Mutating an antibody against a DinB-like protein

The antibody Fv in this design covers a long loop of its target, a DinB-like domain-containing protein from Chloroflexota, along with neighbouring helices and the end of a strand. The surface mixes exposed backbone, hydrophobic patches and charged side chains. All structures and binding outcomes here are computed, and none is measured.

Target: MDALGFMKQTLDFIHRGFRGAPEGLSDHQLHFVPEGQSHSVAWCMWHAARIEDLFFQQIFQGKPAEWETGGWAAKTGLPEKGFGTGQTTEDAAALRIASLEQFREYQARVAELSVAFLESASKEDLEREVKLGERTEKLGESINLHLVIHLNGHRGEVNLLRGMMGFDPVLLNQGG

Starting design: VH: QVQLVQSGAEVKKPGASVKVSCKASGYDFDWFEMHWVRQAPGQGLEWMGEILPLIGYTNYNEKFKSRVTMTRDTSTSTVYMELSSLRSEDTAVYYCARDKGDGALGLWGQGTTVTVSS VL: DIQMTQSPSSLSASVGDRVTITCRASQGIGKFLAWYQQKPGKAPKLLIYSASRLHTGVPSRFSGSGSGTDFTFTISSLQPEDIATYYCQQYATTPSTFGQGTKLEIK

Predicted structure:
């Protein structure tokens, strides 16, 4: 399995985890924040999709985010701006998805666009440089750090939150 | 301490350009959009545009789009707003303001007075 | 562009009075509305965001309500230090737009 194949498989597992994140949860449970914490399942879902959209559309391709072009802030009742990074604990805890149905459509669209980018990419593209603020990273390293490692961390938060509420974790591979 | 500190007052002639700076400190500069808002003497607030420092992505008010350029220097945590082809009606106080992460402007610079006189 | 119509344009009230300022959007903006206070010679200060949420450090006498097109800002008991001009802002769509302001004075 080459690096592109590994990235596609890993991203598919992450997409499955976040697609399953709200399964069985009421609206209250979707927005549950443990005492002394700031992240809900809703927050993790929102943050993950917004970061993926930012990287795959804006950073890697110079395209507008799907968030903007699809008008998803209005449809979902979520903020037009922001990604969750650097957010105060009060604002993070207050985040609410008004329409889960609309958000799941955004989430699916972002996943589709990310996969399309990876399907079109070559091994040589992974060595291409991308810029984040002052830093320069290789595309492949940027995917690994910001999309694989980072988002999988938030998937772990989802499963912890689900467990605290008495739900099964969202499993990536049922055959194991 | 979280703050935005702007460059000093400017006096310009019509047809010139002005470049106002806004230095941020005390927060994660790259991840919060910076907005520019101006206020003519005795008038209300007018949104000029925004920049996301992480990638330099800008959105400009169409009124200014042909004359405004917003840039940033991430190594110094500074954003810039340049307005060209100045006219007397561009006389105003120019504010930078940091987005809270949702579009509301929770932190403001002290303002930079730009006077355009013939 | 979304027009923000703020009323009244000026207002005089006594210390202790309940003060109400309204803001109307030309089309629906959900709850993406902020209120600002500006004192002479100073930058605006955020008071309320998301139509009704108090910004950190803002006294509880300030409040906001509304959604869609009609919004209300209230000072429950006017204090001398509340003399200022107040602005609403929509941030639902680009370009963000402000109301024309309400100048508040003490009788």
């Amino acid at each position: 399995m080459d690096a592109l194949g590994f990235m596609k498989q890993t991203l598919d597992f992450i997409h499955r985890g976040f697609r399953g994140a709200p399964e069985g949860l009421s609206d209250h449970q979707l927005h549950f924040v443990p005492e002394g914490q700031s992240h809900s399942v809703a927050w993790c879902m929102w943050h993950a999709a917004r970061i993926e959209d930012l990287f795959f559309q804006q950073i890697f391709q110079g395209k507008p985010a799907e968030w903007e072009t699809g008008g998803w802030a209005a449809k979902t009742g979520l903020p037009e701006k922001g990604f969750g990074t650097g957010q105060t604990t009060e604002d993070a805890a207050a985040l609410r998805i008004a329409s889960l149905e609309q958000f799941r459509e955004y989430q699916a669209r972002v996943a589709e666009l990310s996969v399309a980018f990876l399907e079109s990419a070559s091994k040589e593209d992974l060595e291409r440089e991308v810029k984040l603020g002052e830093r320069t990273e290789k595309l492949g390293e940027s995917i690994n750090l910001h999309l694989v490692i980072h988002l999988n961390g938030h998937r772990g938060e989802v499963n912890l939150l689900r467990g605290m509420m008495g739900f099964d974790p969202v499993l990536l591979n049922q055959g194991g | 301490q979280v703050q935005l500190v702007q460059s000093g007052a400017e006096v310009k002639k019509p047809g010139a350009s002005v470049k106002v700076s806004c230095k941020a400190s005390g927060y994660d500069f790259d991840w919060f959009e910076m907005h520019w808002v101006r206020q003519a003497p005795g008038q209300g607030l007018e949104w000029m545009g925004e920049i996301l420092p992480l990638i330099g992505y800008t959105n400009y008010n169409e009124k200014f789009k042909s004359r405004v350029t917003m840039t940033r220097d991430t190594s110094t945590s500074t954003v810039y707003m340049e307005l060209s082809s100045l006219r007397s009606e561009d006389t105003a106080v120019y504010y930078c303001a940091r987005d809270k992460g949702d579009g509301a402007l929770g932190l403001w610079g002290q303002g930079t007075t730009v006077t355009v006189s013939s | 562009d979304i027009q923000m119509t703020q009323s009244p344009s000026s207002l005089s009230a006594s210390v202790g009075d309940r003060v109400t300022i309204t803001c109307r959007a030309s089309q629906g903006i959900g709850k993406f509305l902020a209120w600002y206070q500006q004192k002479p010679g100073k930058a605006p200060k955020l008071l309320i965001y998301s139509a009704s949420r108090l910004h950190t450090g803002v006294p509880s006498r300030f409040s906001g309500s509304g959604s869609g097109t009609d919004f209300t800002f209230t000072i429950s008991s006017l204090q001398p230090e509340d003399i200022a001009t107040y602005y609403c802002q929509q941030y639902a769509t680009t370009p963000s737009t402000f109301g024309q302001g309400t100048k508040l004075e003490i009788k």

VH and VL mark the antibody's heavy and light chains, and numbering runs sequentially along each chain. Each trial is compared with the reference, the best design so far.

Trial 1. What does VH G101D do in CDR-H3? Result: The ranking is essentially unchanged. Aspartate keeps glycine's backbone hydrogen bond with target G82, adds hydrogen bonds to the backbone of target F83 and G84, and touches target Q87. Meanwhile VH W31 loses target I51 and F83, and VH D99 loses target K81, which may cancel the gain. The mutation is not kept.

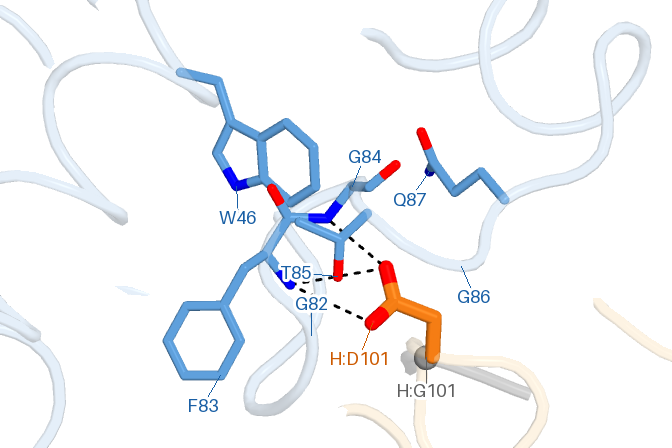
VH G101D beside target G82, F83, G84 and Q87, with the old side chain gray, the new one orange and target residues blue. Dashes in these pictures mark polar contacts in a single prediction; a bond that most other predictions lack is treated as absent in the text.

Trial 2. How does VH Y57F/D102N fare? Result: The pair is a poorer predicted binder. In the reference, Y57 in CDR-H2 hydrogen-bonds to target E68, and D102 in CDR-H3 rests against target P79. The mutations remove a hydroxyl and a charge, but the variant cannot be placed reliably, and neither can be singled out.

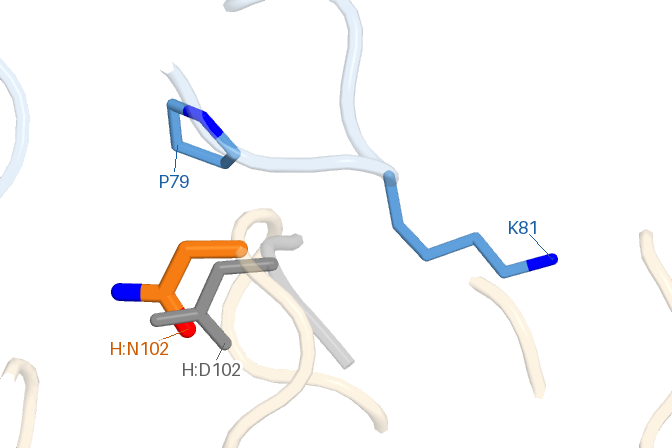
VH D102N near target P79 and K81.

Trial 3. What happens with VH F32L/L54A? Result: The design ranks far lower. F32 in CDR-H1 normally lies against target G86, while L54 in CDR-H2 meets target L132 and pairs backbones with target G133. Shrinking both side chains plausibly costs hydrophobic contact, though there is no dependable model to confirm it.

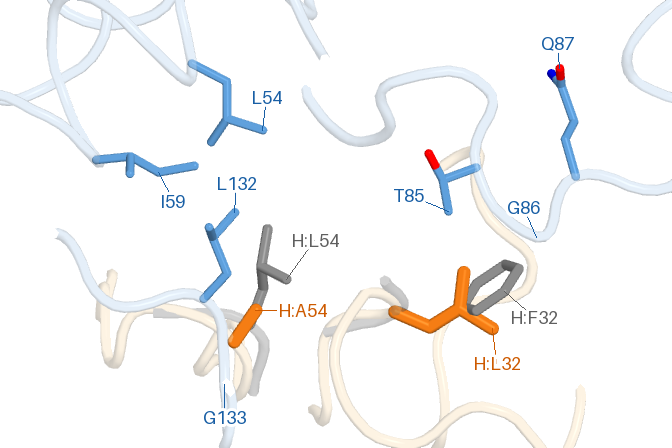
VH F32L/L54A with target G86, L132 and G133.

Trial 4. Does VL T93N in CDR-L3 make a difference? Result: It ranks about level with the reference. Neither threonine nor asparagine holds a lasting contact with the target, so a swap between small polar residues probably matters little. VH D99 loses its contact with target K81, at no evident cost. The reference stays.

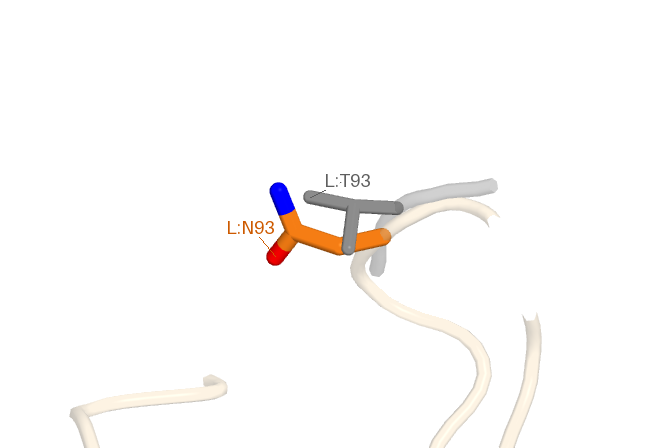
VL T93N, with no target residue close enough to be drawn.

Trial 5. What about VH E33Y/G101D? Result: This is a far better predicted binder and becomes the reference. In CDR-H1, tyrosine replaces glutamate against target K81, while D101 again hydrogen-bonds to the backbone of target G82, F83 and G84. VH D99 again loses target K81.

The only difference from trial 1 is E33Y, so tyrosine helps when D101 is present. Its ring may suit the lysine's long hydrocarbon stem, and VH E50 already supplies a countercharge.

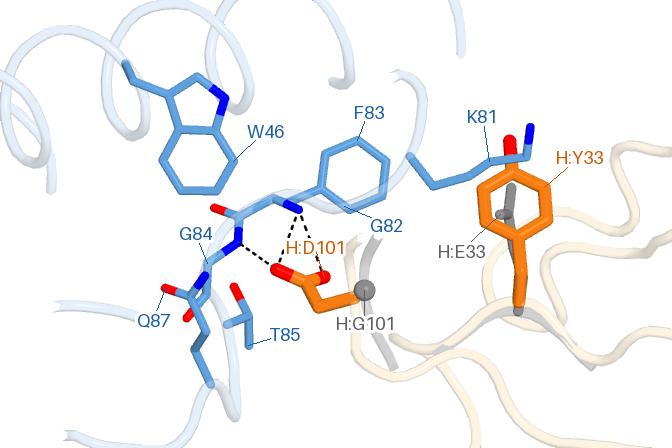
VH E33Y/G101D with target K81, G82, F83 and G84.

Trial 6. How does VH D30Y in CDR-H1 compare? Result: It ranks lower. Aspartate only grazes target L132, G133 and E134, whereas tyrosine settles against G133. The added contact does not explain the drop.

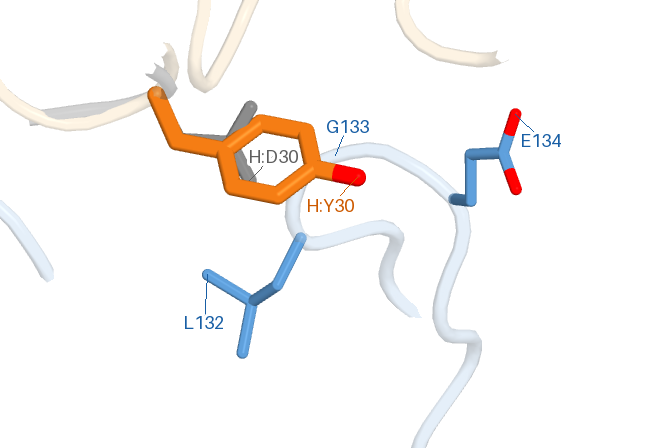
VH D30Y beside target L132, G133 and E134.

Trial 7. What comes of VH Y33W/L54N? Result: The variant is a far poorer predicted binder. It puts a larger ring where Y33 meets target K81, and a polar amide where L54 meets the hydrophobic target L132. No trustworthy binding arrangement emerges. Both variants that replace L54 rank far lower, which suggests that leucine matters, but each carries a second mutation.

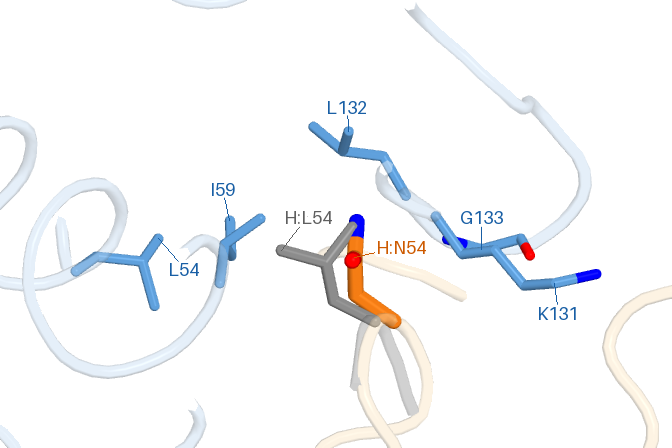
VH L54N laid onto the earlier design's pose, near target L132 and G133.

Trial 8. What is the effect of VH F32Y? Result: The design falls below the reference. Tyrosine keeps phenylalanine's contact with target G86 and adds a hydrogen bond to its backbone. That bond may not repay the cost of taking the hydroxyl out of water, though the contacts alone leave the loss unexplained.

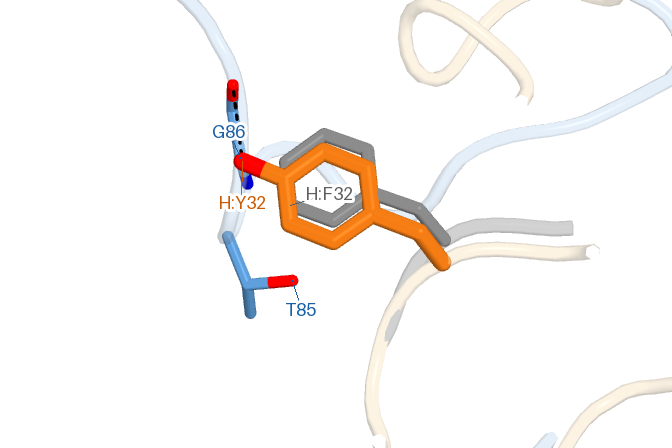
VH F32Y next to target T85 and G86.

Trial 9. Where does VL A92W in CDR-L3 land? Result: It ranks far lower. Alanine only brushes target E80, and with tryptophan the complex cannot be modelled with confidence. The large ring may crowd the interface or disturb its own loop.

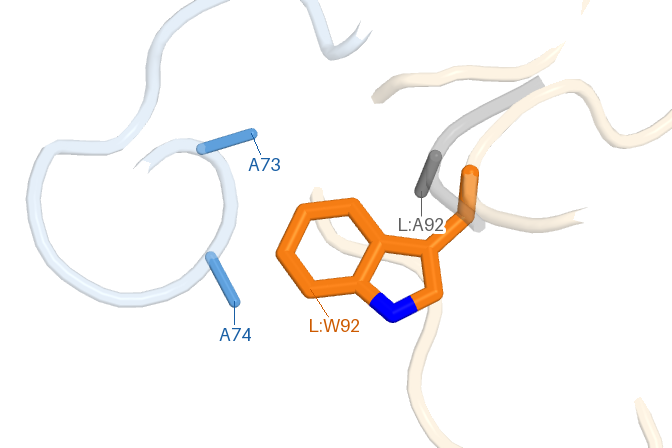
VL A92W with target A73 and A74.

Trial 10. What does VH Y57K do? Result: It makes a better predicted binder and is carried forward. Tyrosine's hydrogen bond and contact with target E68 give way to a salt bridge. A positive charge appears to suit this helical glutamate better than a neutral hydroxyl. That fits trial 2, where phenylalanine offers neither, although another mutation clouds that comparison.

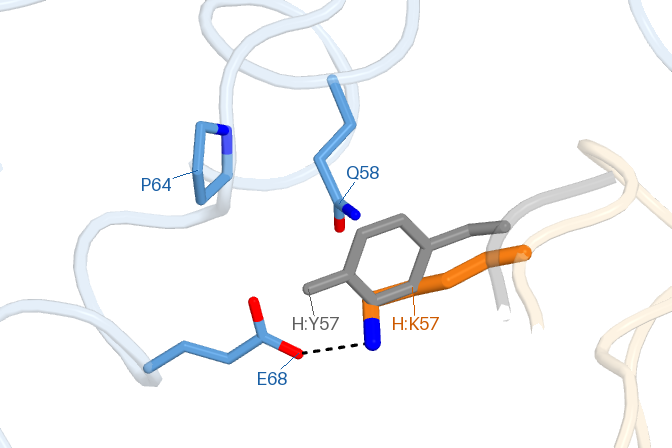
VH Y57K with target Q58, P64 and E68.

Trial 11. How does VH D101W perform? Result: The variant ranks lower. Tryptophan reaches target W46, P79, Q87 and D91 but gives up the hydrogen bonds to target G82, F83 and G84. Elsewhere, VH W31 loses target I51, and VH S75 loses its hydrogen bond to target E134, while a potentially repulsive approach of VH D73 to that glutamate also disappears. Bulk seems a poor substitute for bonding to the loop's backbone.

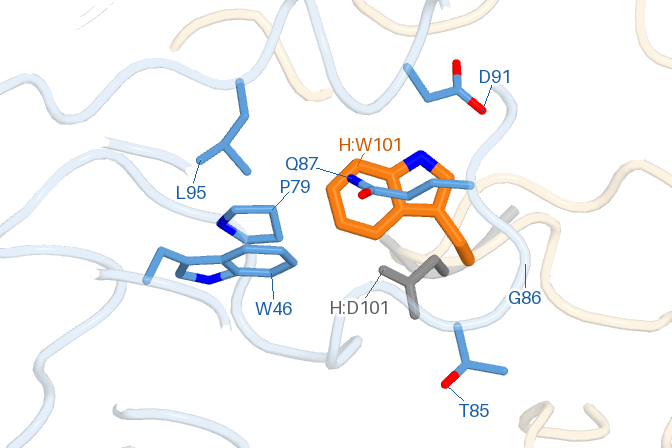
VH D101W among target W46, P79, Q87 and D91.

Trial 12. What happens when VH L52P is paired with VL A92V? Result: The pair is a far poorer predicted binder, with no reliable placement on the target. In the reference, L52 in CDR-H2 lies against target F83, and A92 skims target E80. Proline could distort CDR-H2, and valine, like tryptophan in trial 9, adds bulk at VL 92. Either could be responsible.

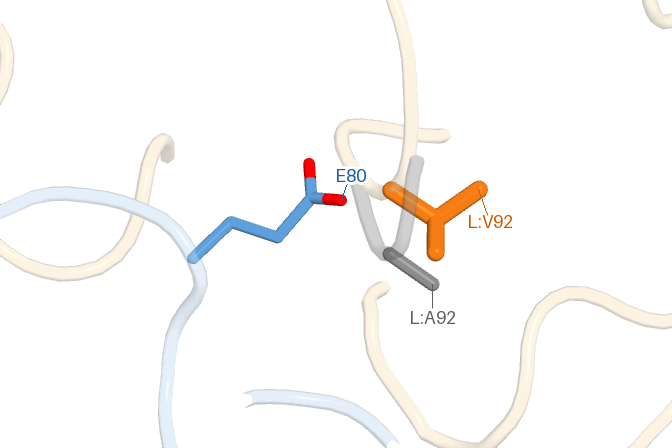
VL A92V near target E80.

Trial 13. What does VL F32Y in CDR-L1 bring? Result: It ranks below the reference. Phenylalanine rests on target L78 and P79. Tyrosine keeps those contacts and also reaches target G77, hydrogen-bonding to its backbone. As at VH 32, the added bond comes with a lower rank, for reasons the contacts do not reveal.

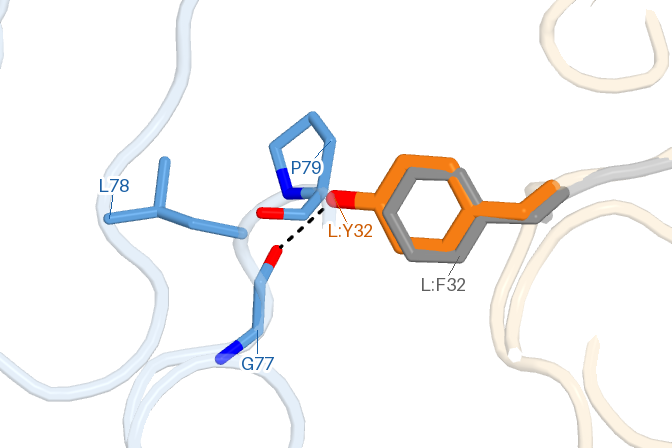
VL F32Y against target G77, L78 and P79.

Trial 14. How about VH D102F? Result: The design ranks far lower. Where aspartate touches target P79, phenylalanine also contacts target W46, G82, Q87 and L95. However, the VL R53 salt bridge to target D91 is lost, as are hydrogen bonds from VL T94 to target K81 and from VH S75 to target E134. The ring may make room for itself by shifting the whole Fv.

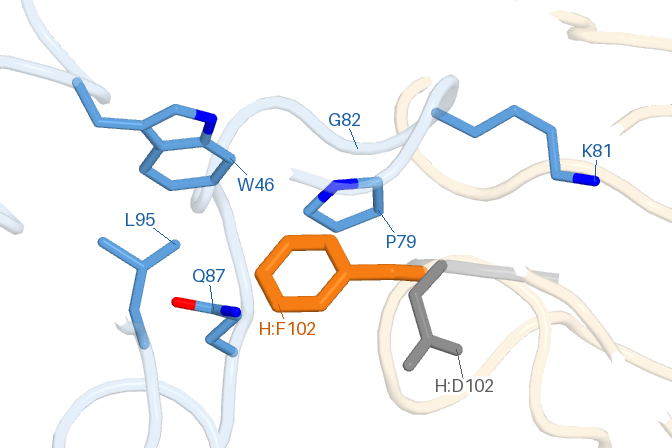
VH D102F among target W46, P79, G82, Q87 and L95.

Trial 15. What does VL G30Y do in CDR-L1? Result: It ranks higher and becomes the reference. Glycine has no stable target contact, while tyrosine lies against target G77, whose exposed backbone plausibly suits a flat ring. VH H35 gains contact with target K81, and VL T56 hydrogen-bonds to target E90. In exchange, target D91 loses some contact with VL Y49 and its salt bridge with VL R53. The benefit may therefore extend beyond the ring itself.

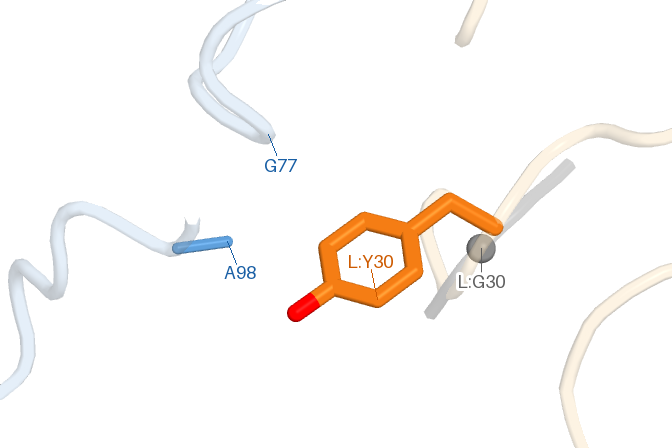
VL G30Y with target G77 and A98.

Trial 16. What follows from VH D101G, which restores the starting residue? Result: The variant is a far poorer predicted binder. Glycine keeps the backbone bond with target G82 but loses the hydrogen bonds to target F83, G84 and Q87. VL T94 also loses a hydrogen bond to target E80. Aspartate makes little difference in trial 1, so its value seems to depend on the mutations now around it.

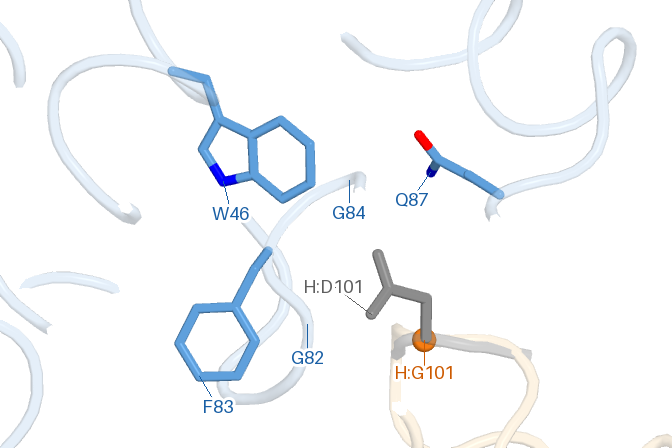
VH D101G beside target G82, F83, G84 and Q87.

The best design is the reference from trial 15, carrying VH E33Y/Y57K/G101D and VL G30Y. It is a far better predicted binder than the start, and its interface is modelled with confidence.

Final design: VH: QVQLVQSGAEVKKPGASVKVSCKASGYDFDWFYMHWVRQAPGQGLEWMGEILPLIGKTNYNEKFKSRVTMTRDTSTSTVYMELSSLRSEDTAVYYCARDKDDGALGLWGQGTTVTVSS VL: DIQMTQSPSSLSASVGDRVTITCRASQGIYKFLAWYQQKPGKAPKLLIYSASRLHTGVPSRFSGSGSGTDFTFTISSLQPEDIATYYCQQYATTPSTFGQGTKLEIK

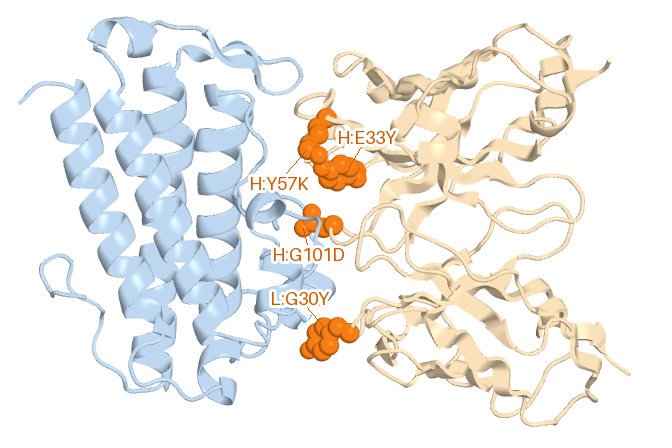
The final complex, with the target pale blue, the binder pale orange and the side chains that differ from the start as orange spheres.

What does this target want? The predictions favor a close fit to its loop from G77 to Q87. That means aspartate at VH 101 to hydrogen-bond with the backbone, tyrosine at VH 33 against target K81 alongside the VH E50 salt bridge, and tyrosine at VL 30 over target G77. Off that loop, they favor lysine at VH 57 opposite target E68.

The modelled interface also rests on VH K100 pairing with target D91, and on hydrophobic VH W31, L52, L54 and I55 covering target I51, L54, I59, F83 and L132. None of these binder positions is tested alone.

The predictions argue against large rings at VH 30, VH 101, VH 102 and VL 92, and against tyrosine in place of phenylalanine at position 32 of either chain. Extra contact is not enough here, especially when it displaces existing hydrogen bonds and salt bridges.